Fitting an antibody to an arginine-rich patch on a DUF2255 protein

The target is a DUF2255 family protein from a Chloroflexota bacterium. Its site spans helices and loops, with a cluster of arginines alongside a stretch of glutamates and small residues. The binder is an antibody Fv. All structures and binding effects here are computed, not measured.

Target: MEIETVSRDGVVHRTIIWIVADDRDAHVRSVRGARGRWYRELRDRPEGALILAGNRVPVRGVAASDAASIELVSDLLRAKYGHRSAASTESMLTPETLPTTLRLEPA

Starting antibody: VH: EVQLVQSGAEVKKPGASVKVSCKASGYNILLYFIYWVRQAPGQGLEWIGEIYPILDETNFNEKFKSRATLTVDTSTSTAYLELSSLRSEDTAVYYCARGVFMNYWGQGTLVTVSS VL: DIQMTQSPSSLSASVGDRVTITCKASQNVNEDLAWFQQKPGKAPKGLIYSATTLQSGVPSRFSGSGSGTDFTLTISSLQPEDFATYYCQQYYSDALTFGQGTKVEIK

A model of the two together, with the target as the first chain:
Amino acid sequence: MEIETVSRDGVVHRTIIWIVADDRDAHVRSVRGARGRWYRELRDRPEGALILAGNRVPVRGVAASDAASIELVSDLLRAKYGHRSAASTESMLTPETLPTTLRLEPA
Amino acid sequence: EVQLVQSGAEVKKPGASVKVSCKASGYNILLYFIYWVRQAPGQGLEWIGEIYPILDETNFNEKFKSRATLTVDTSTSTAYLELSSLRSEDTAVYYCARGVFMNYWGQGTLVTVSS
Amino acid sequence: DIQMTQSPSSLSASVGDRVTITCKASQNVNEDLAWFQQKPGKAPKGLIYSATTLQSGVPSRFSGSGSGTDFTLTISSLQPEDFATYYCQQYYSDALTFGQGTKVEIK
């Protein structure tokens, strides 16, 4: 799945991301922590989109870096990806990545 | 306990290459960025580049991009900076640092380039 | 590249003084700013990240403030062990940049 974000200069980027969902919301976290370009751009301009099989779904990135949200998203990441890519999943559970947790809301 | 232990001081002639090692212990080297920063005598800090081992991705200060190589050997938990075509202005202490916030640093490696 | 300009370049102060060091970015870096302390002959030590968050083990006399382009490191009551050079550093852009440093001398 890709996320579409826009730079300060108006350049559109699409980045492959890991996405998890509970019953209510979709959630994302930057594997590159604060260095992730899509995370930096969405923090500057929260209006983005998910690209699902070529369809553009507008979303708004909202910080979800409270302890409860971080724990929830960490559990969802372990459940969805832990079997397929243990090392990559662990890289998304480091102290540096946790604060980059966002909830994606309908735009 | 997280530690970064660097290789010893080097003396090189202009045009040579140097390879500085940074051995990580107390954590899994794959999970964090490793940054390389240098400091010429009496000068400030200068970022050289970074490697993110889990993704095998590098990013360089453009000043060094043509001459610097960053690698990680996971079997030895060791990161390497190789700098080629050395000049006298490359004389500096070279540091490795772990993580986006650079909260763990190696002790530094003095590289002296003189004719 | 985003240039980081520190003021002053050096200062002398007495034990117990309040010391203020400023750092100005040439472009908006949001809160992606760190402060480092370096004592003579030693590796740098992280003090602050995200403009205001103290690293673990850093004394509470250190504080950071600012957002965007203008940032301040404050030492509320200077101690003899605070003799050092202090650097700011932005990690907003792909190219990391340090300020030129501020040398603090204790009278």

Antibody residues carry H: or L: for the heavy or light chain, target residues have no prefix, and numbering is sequential along each chain.

At the start, H:Glu57, H:Glu50, L:Asp94 and L:Asp32 form salt bridges with Arg32, Arg35, Arg40 and Arg43, respectively. The CDR-L3 backbone also holds Arg35, while CDR-H3 rests on Glu96. Each step mutates the baseline, the best design so far.

Step 1, with H:L31G, H:Y52R and L:S93D, gives a large loss of predicted affinity. No reliable pose emerges. Glycine removes the side chain that lay against Glu90 and Ser91, and an arginine replacing H:Tyr52 may repel Arg32.

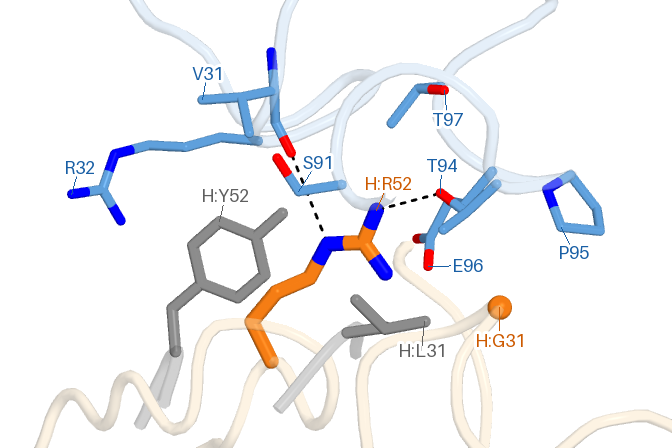
H:Y52R and H:L31G near Val31, Arg32 and Ser91, with old side chains gray, new ones orange and target residues blue. The close-ups each come from a single predicted structure, whose polar contacts are dashed; the text follows the consensus of the predictions, so the two can differ.

After step 2's H:L31F, H:Y32S, L:N30R and L:S93T, the antibody likely binds far more loosely. Its placement is uncertain, but serine probably cannot cover Thr94 and Glu96 as tyrosine did, and L:Arg30 puts a positive charge where asparagine bonded to Arg8.

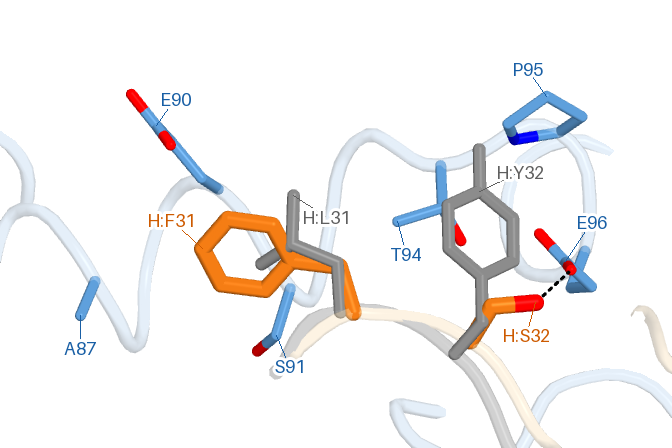
H:L31F and H:Y32S with Glu90, Ser91, Thr94 and Glu96.

In step 3, predicted binding after H:Y35R and L:Y92W improves. Tryptophan gives up tyrosine's hydrogen bonds to Arg8 and Asp44 but lies against both and adds packing on Arg40. Broad aromatic rings suit arginine's flat, charged tip, which may outweigh placing H:Arg35 near the target's like-charged Arg35. H:Phe101 also gains a backbone hydrogen bond to Glu96. Both mutations enter the baseline.

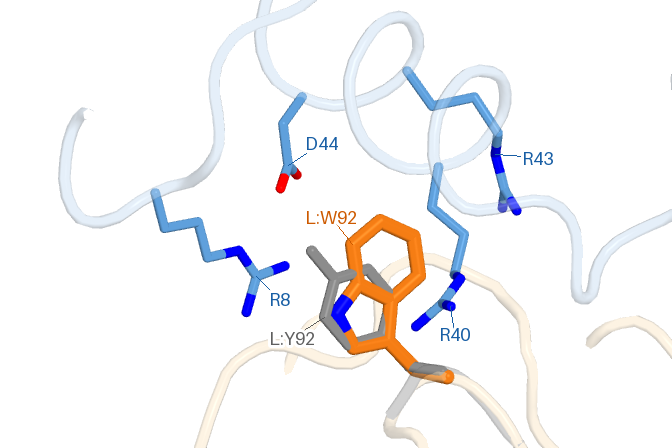
L:Y92W among Arg8, Arg40, Arg43 and Asp44.

Against this baseline, step 4's H:G99V, H:F101R and L:L96N variant loses heavily on predicted affinity. Arginine might seem a natural partner for Glu96, but no convincing complex forms. Losing the phenyl ring there, or crowding the glycine position, could be responsible.

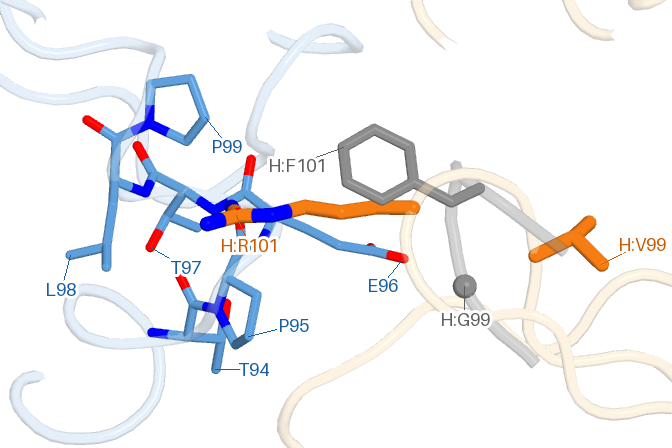
H:F101R and H:G99V near Pro95 and Glu96, with the variant overlaid on the earlier pose.

Step 5 combines H:R35Y, H:L55G, L:E31K and L:L96T for a steep drop in predicted affinity. The pose is unresolved. Plausibly, glycine leaves Arg32 without its leucine cover, and lysine turns L:Glu31's salt bridge with Arg43 into repulsion.

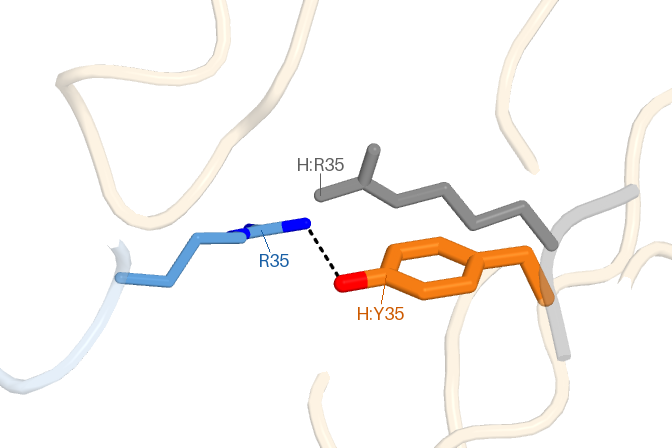
H:R35Y beside the target's Arg35.

After H:R35Y, H:G99Y and L:Y91N in step 6, binding is expected to be much weaker. There is no dependable structure to read, though tyrosine may not fit in place of H:Gly99, and replacing L:Tyr91 could unsettle the backbone that holds Arg35.

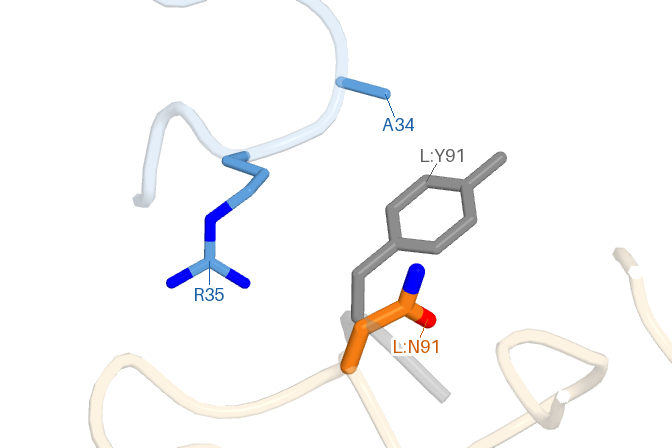
L:Y91N with Ala34 and Arg35.

In step 7, modelled binding after H:Y32L, L:N30Q and L:S93M deteriorates. All three positions keep their partners, so the contacts explain little beyond H:Phe101 losing its backbone hydrogen bond to Glu96.

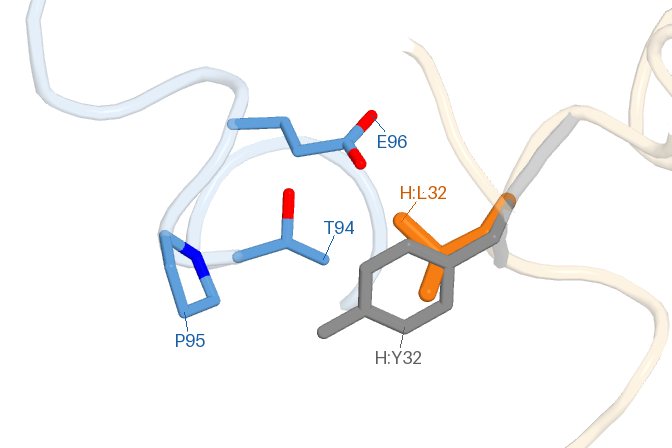
H:Y32L beside Thr94, Pro95 and Glu96.

Against the baseline, step 8's H:Y52L, H:L55R, L:E31D and L:W92Y variant falls far behind on predicted affinity. H:Leu52 still meets Arg32 but loses tyrosine's packing and hydrogen bond at Val31, and H:Arg55 abandons Arg32. The light chain keeps its bridge to Arg43 and regains tyrosine's hydrogen bonds, so the damage probably lies in CDR-H2.

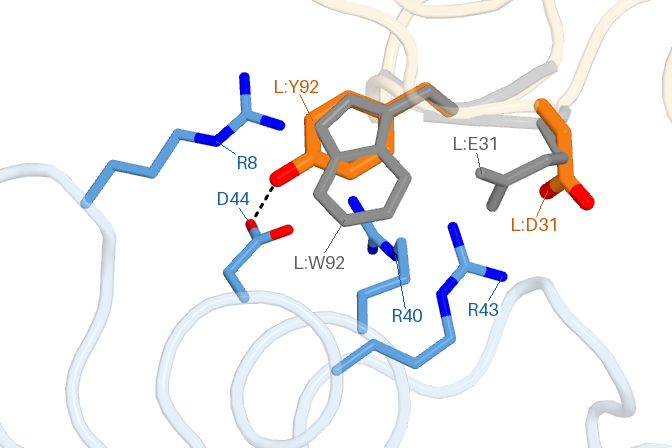
L:W92Y and L:E31D with Arg8, Arg40, Arg43 and Asp44.

Step 9, with H:L55Y, L:E31Y, L:W92Y and L:L96E, leaves predicted affinity about level. L:Tyr31 gives up the salt bridge to Arg43 while L:Glu96 makes one with Arg35, and H:Tyr55 leans on Val31 instead of Arg32. These trades may cancel out. The baseline stays as it is.

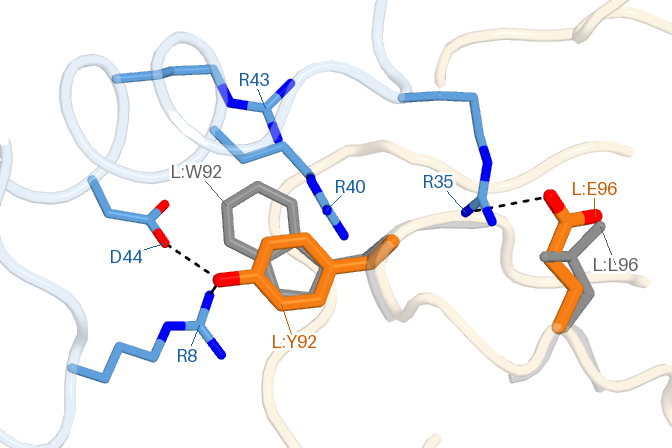
L:W92Y and L:L96E with Arg8, Arg35, Arg40 and Asp44.

After step 10's L:S93V and L:L96F, the antibody is predicted to bind far more loosely. Phenylalanine reaches Arg35, but light-chain positions 91, 93 and 94 all lose their backbone hydrogen bonds to it, and L:Asp94 switches its salt bridge from Arg40 to Arg35. The new contacts seem a poor substitute for that backbone cradle.

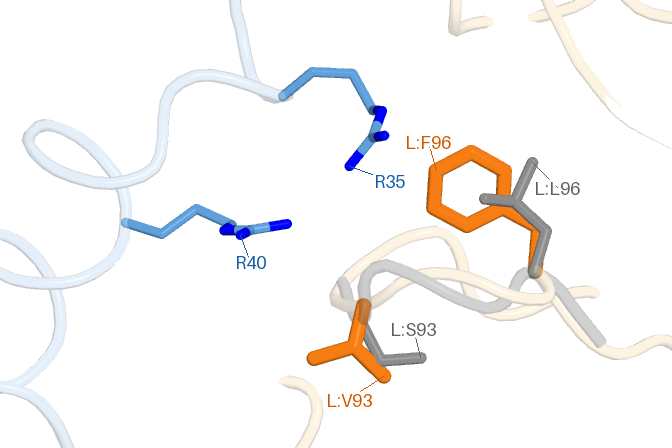
L:S93V and L:L96F near Arg35 and Arg40.

In step 11, computed binding after L:N30Y and L:D94W worsens sharply. L:Tyr30 keeps the hydrogen bond to Asp44, but L:Trp94 only rests against Arg40 where aspartate paired with its charge, and L:Trp92 slips off Arg8. The missing salt bridge is a likely contributor.

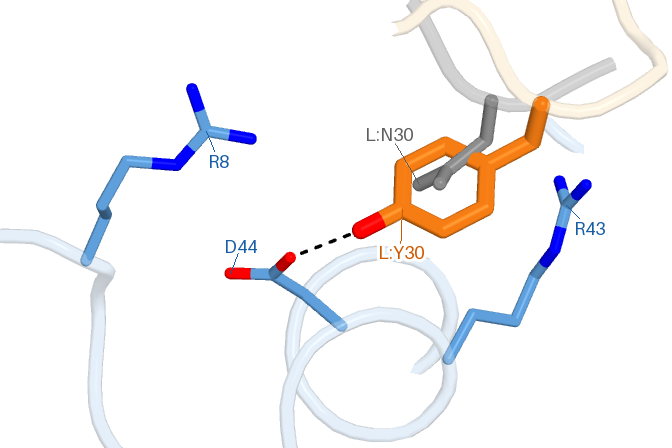
L:N30Y with Arg8, Arg43 and Asp44.

Against the baseline, step 12's H:Y32F and H:G99F variant loses badly on predicted affinity. It cannot be placed with confidence. The first mutation only removes a hydroxyl from the ring on Thr94 and Glu96, so suspicion falls on the second, which adds a whole ring at the base of CDR-H3.

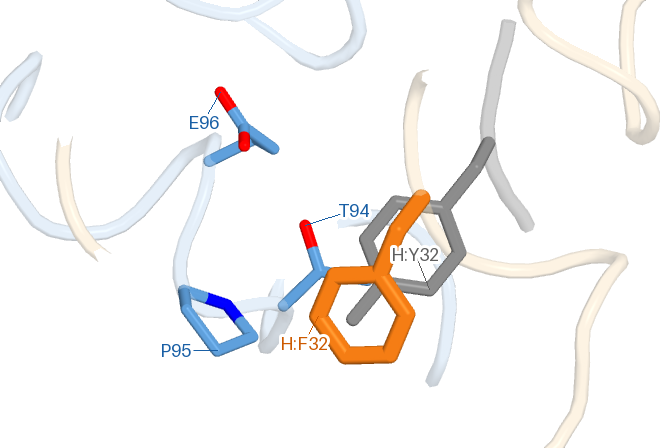
H:Y32F next to Thr94, Pro95 and Glu96.

Step 13 brings H:F33Y, H:G99H, L:S93A and L:D94E, and a loss of predicted affinity. H:Tyr33 bonds to Arg32's backbone and joins H:His99 against Glu96. However, H:Leu31 leaves Glu90 and Ser91, and L:Glu94 misses the bridge to Arg40 despite keeping its charge. The rearrangement apparently costs more than it adds.

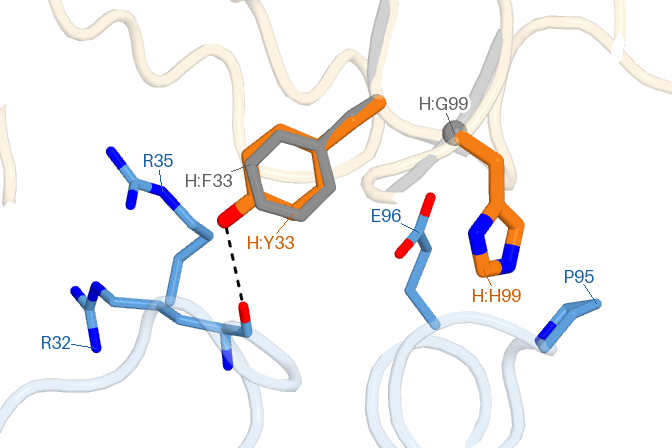
H:F33Y and H:G99H with Arg32, Arg35 and Glu96, the old binder overlaid on the new pose.

After H:I34M, H:E57D and L:L96I in step 14, the antibody is expected to bind tighter. The shorter H:Asp57 keeps the salt bridge with Arg32, and L:Ile96 sits against Arg35, which leucine only grazed. H:Met34 makes no lasting target contact. A snugger fit around the arginines is plausible, though no mutation is tested alone. All three carry forward.

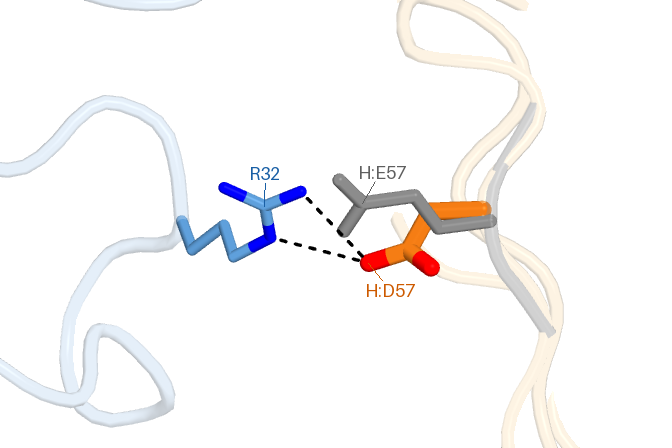
H:E57D beside Arg32.

In step 15, predicted binding after H:Y52F, H:F101Y and L:W92Y deteriorates greatly. H:Phe52 cannot hydrogen-bond to Val31's backbone, H:Tyr101 loses the backbone bond to Glu96, and H:Leu55 leaves Arg32. L:Tyr92 recovers its bonds to Arg8 and Asp44 but lacks the Arg43 packing that tryptophan has in this baseline. Any of these losses could matter.

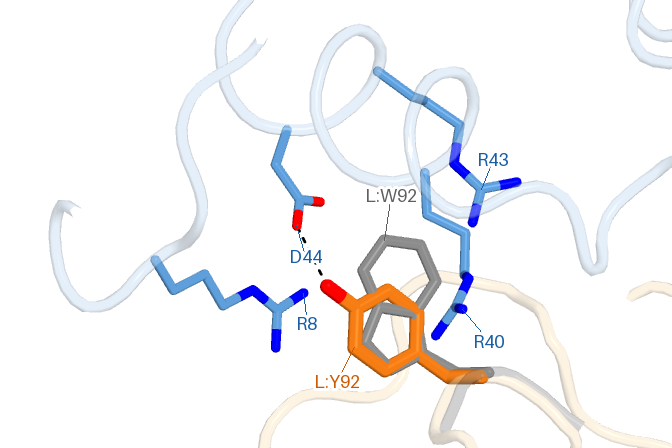
L:W92Y among Arg8, Arg40, Arg43 and Asp44.

Against the baseline, step 16's H:Y52P, H:L55R, H:F101K and L:W92V variant trails widely on predicted affinity. No credible pose remains, perhaps because three aromatic contacts vanish while two positive charges arrive at an arginine-rich site.

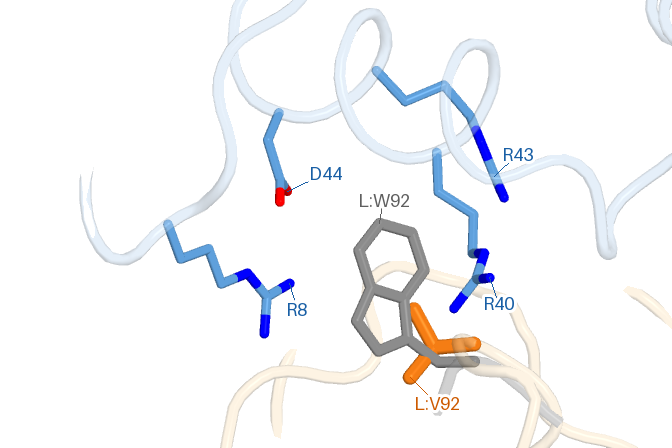
L:W92V with Arg8, Arg40, Arg43 and Asp44, the variant overlaid on the earlier pose.

Step 17, with H:Y32F, H:Y52K, H:N59Q and L:N28G, produces a large fall in predicted affinity. The geometry is uncertain, but lysine may repel Arg32, and glycine removes a side chain at the Arg8 contact.

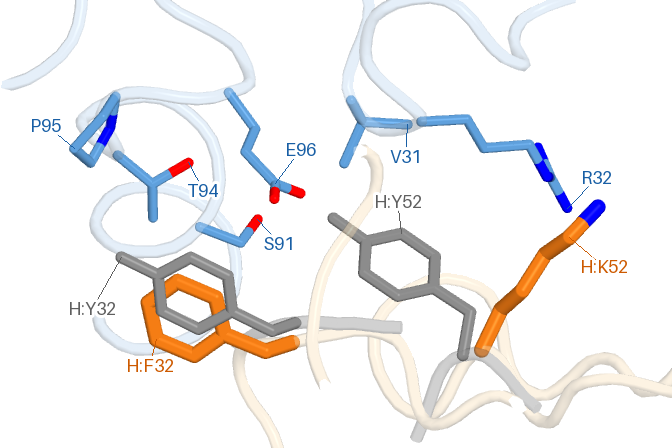
H:Y32F and H:Y52K near Val31, Arg32, Thr94 and Glu96, the variant overlaid on the earlier pose.

After step 18's H:F33P, H:R35Y, H:Y52F and H:F101Y, the antibody is predicted to bind tighter. Proline gives up the packing on Arg32 and Arg35, and H:Phe52 now covers both, leaving Val31 to H:Leu55. Restoring H:Tyr35 removes a positive charge near Arg35, and L:Tyr91 gains contact with Ala34. H:Y52F and H:F101Y also appear in step 15, so context evidently matters: here L:Trp92 stays, and proline may make room for H:Phe52. All four mutations are kept.

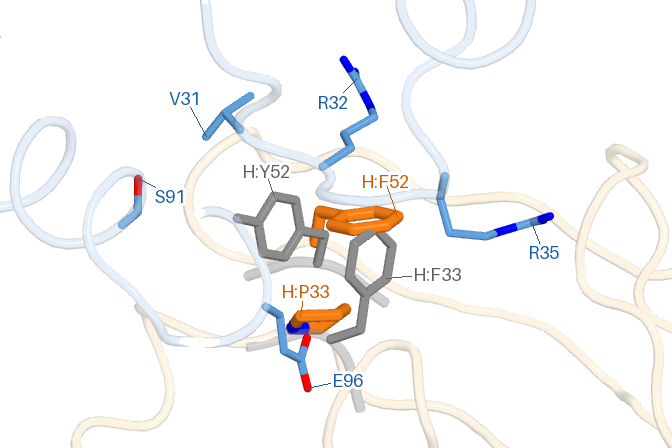
H:Y52F and H:F33P with Val31, Arg32, Arg35 and Glu96.

This is the best design overall, with predicted binding far better than at the start. It carries H:F33P, H:I34M, H:Y52F, H:E57D, H:F101Y, L:Y92W and L:L96I.

Final antibody: VH: EVQLVQSGAEVKKPGASVKVSCKASGYNILLYPMYWVRQAPGQGLEWIGEIFPILDDTNFNEKFKSRATLTVDTSTSTAYLELSSLRSEDTAVYYCARGVYMNYWGQGTLVTVSS VL: DIQMTQSPSSLSASVGDRVTITCKASQNVNEDLAWFQQKPGKAPKGLIYSATTLQSGVPSRFSGSGSGTDFTLTISSLQPEDFATYYCQQYWSDAITFGQGTKVEIK

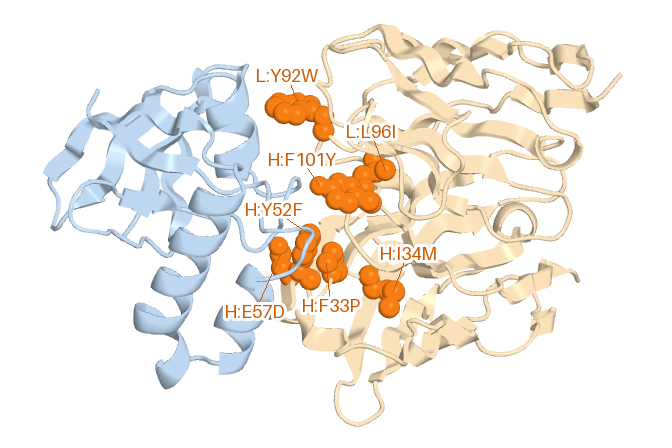
The whole final complex, with the target pale blue, the binder pale orange and side chains that differ from the start as orange spheres.

The predictions favor a binder that meets this target's arginines with both acids and rings. H:Glu50, H:Asp57, L:Asp32 and L:Asp94 supply the salt bridges. L:Trp92 spans Arg8, Arg40, Arg43 and Asp44, while H:Phe52 covers Arg32 and Arg35. Arg35 is further held by the CDR-L3 backbone and L:Ile96. Elsewhere, aliphatic H:Leu31 and H:Ile54 cover the helix around Ser91, H:Leu55 lies on Val31 and Arg32, and H:Val100 joins aromatics at heavy-chain positions 32 and 101 around Glu96.

Because the mutations come in groups, the warnings are inferences. The predictions disfavor positive charges at heavy-chain positions 52, 55 and 101, bulk in place of H:Gly99, and CDR-L3 changes that break the backbone grip on Arg35 or the aspartate bridge to Arg40.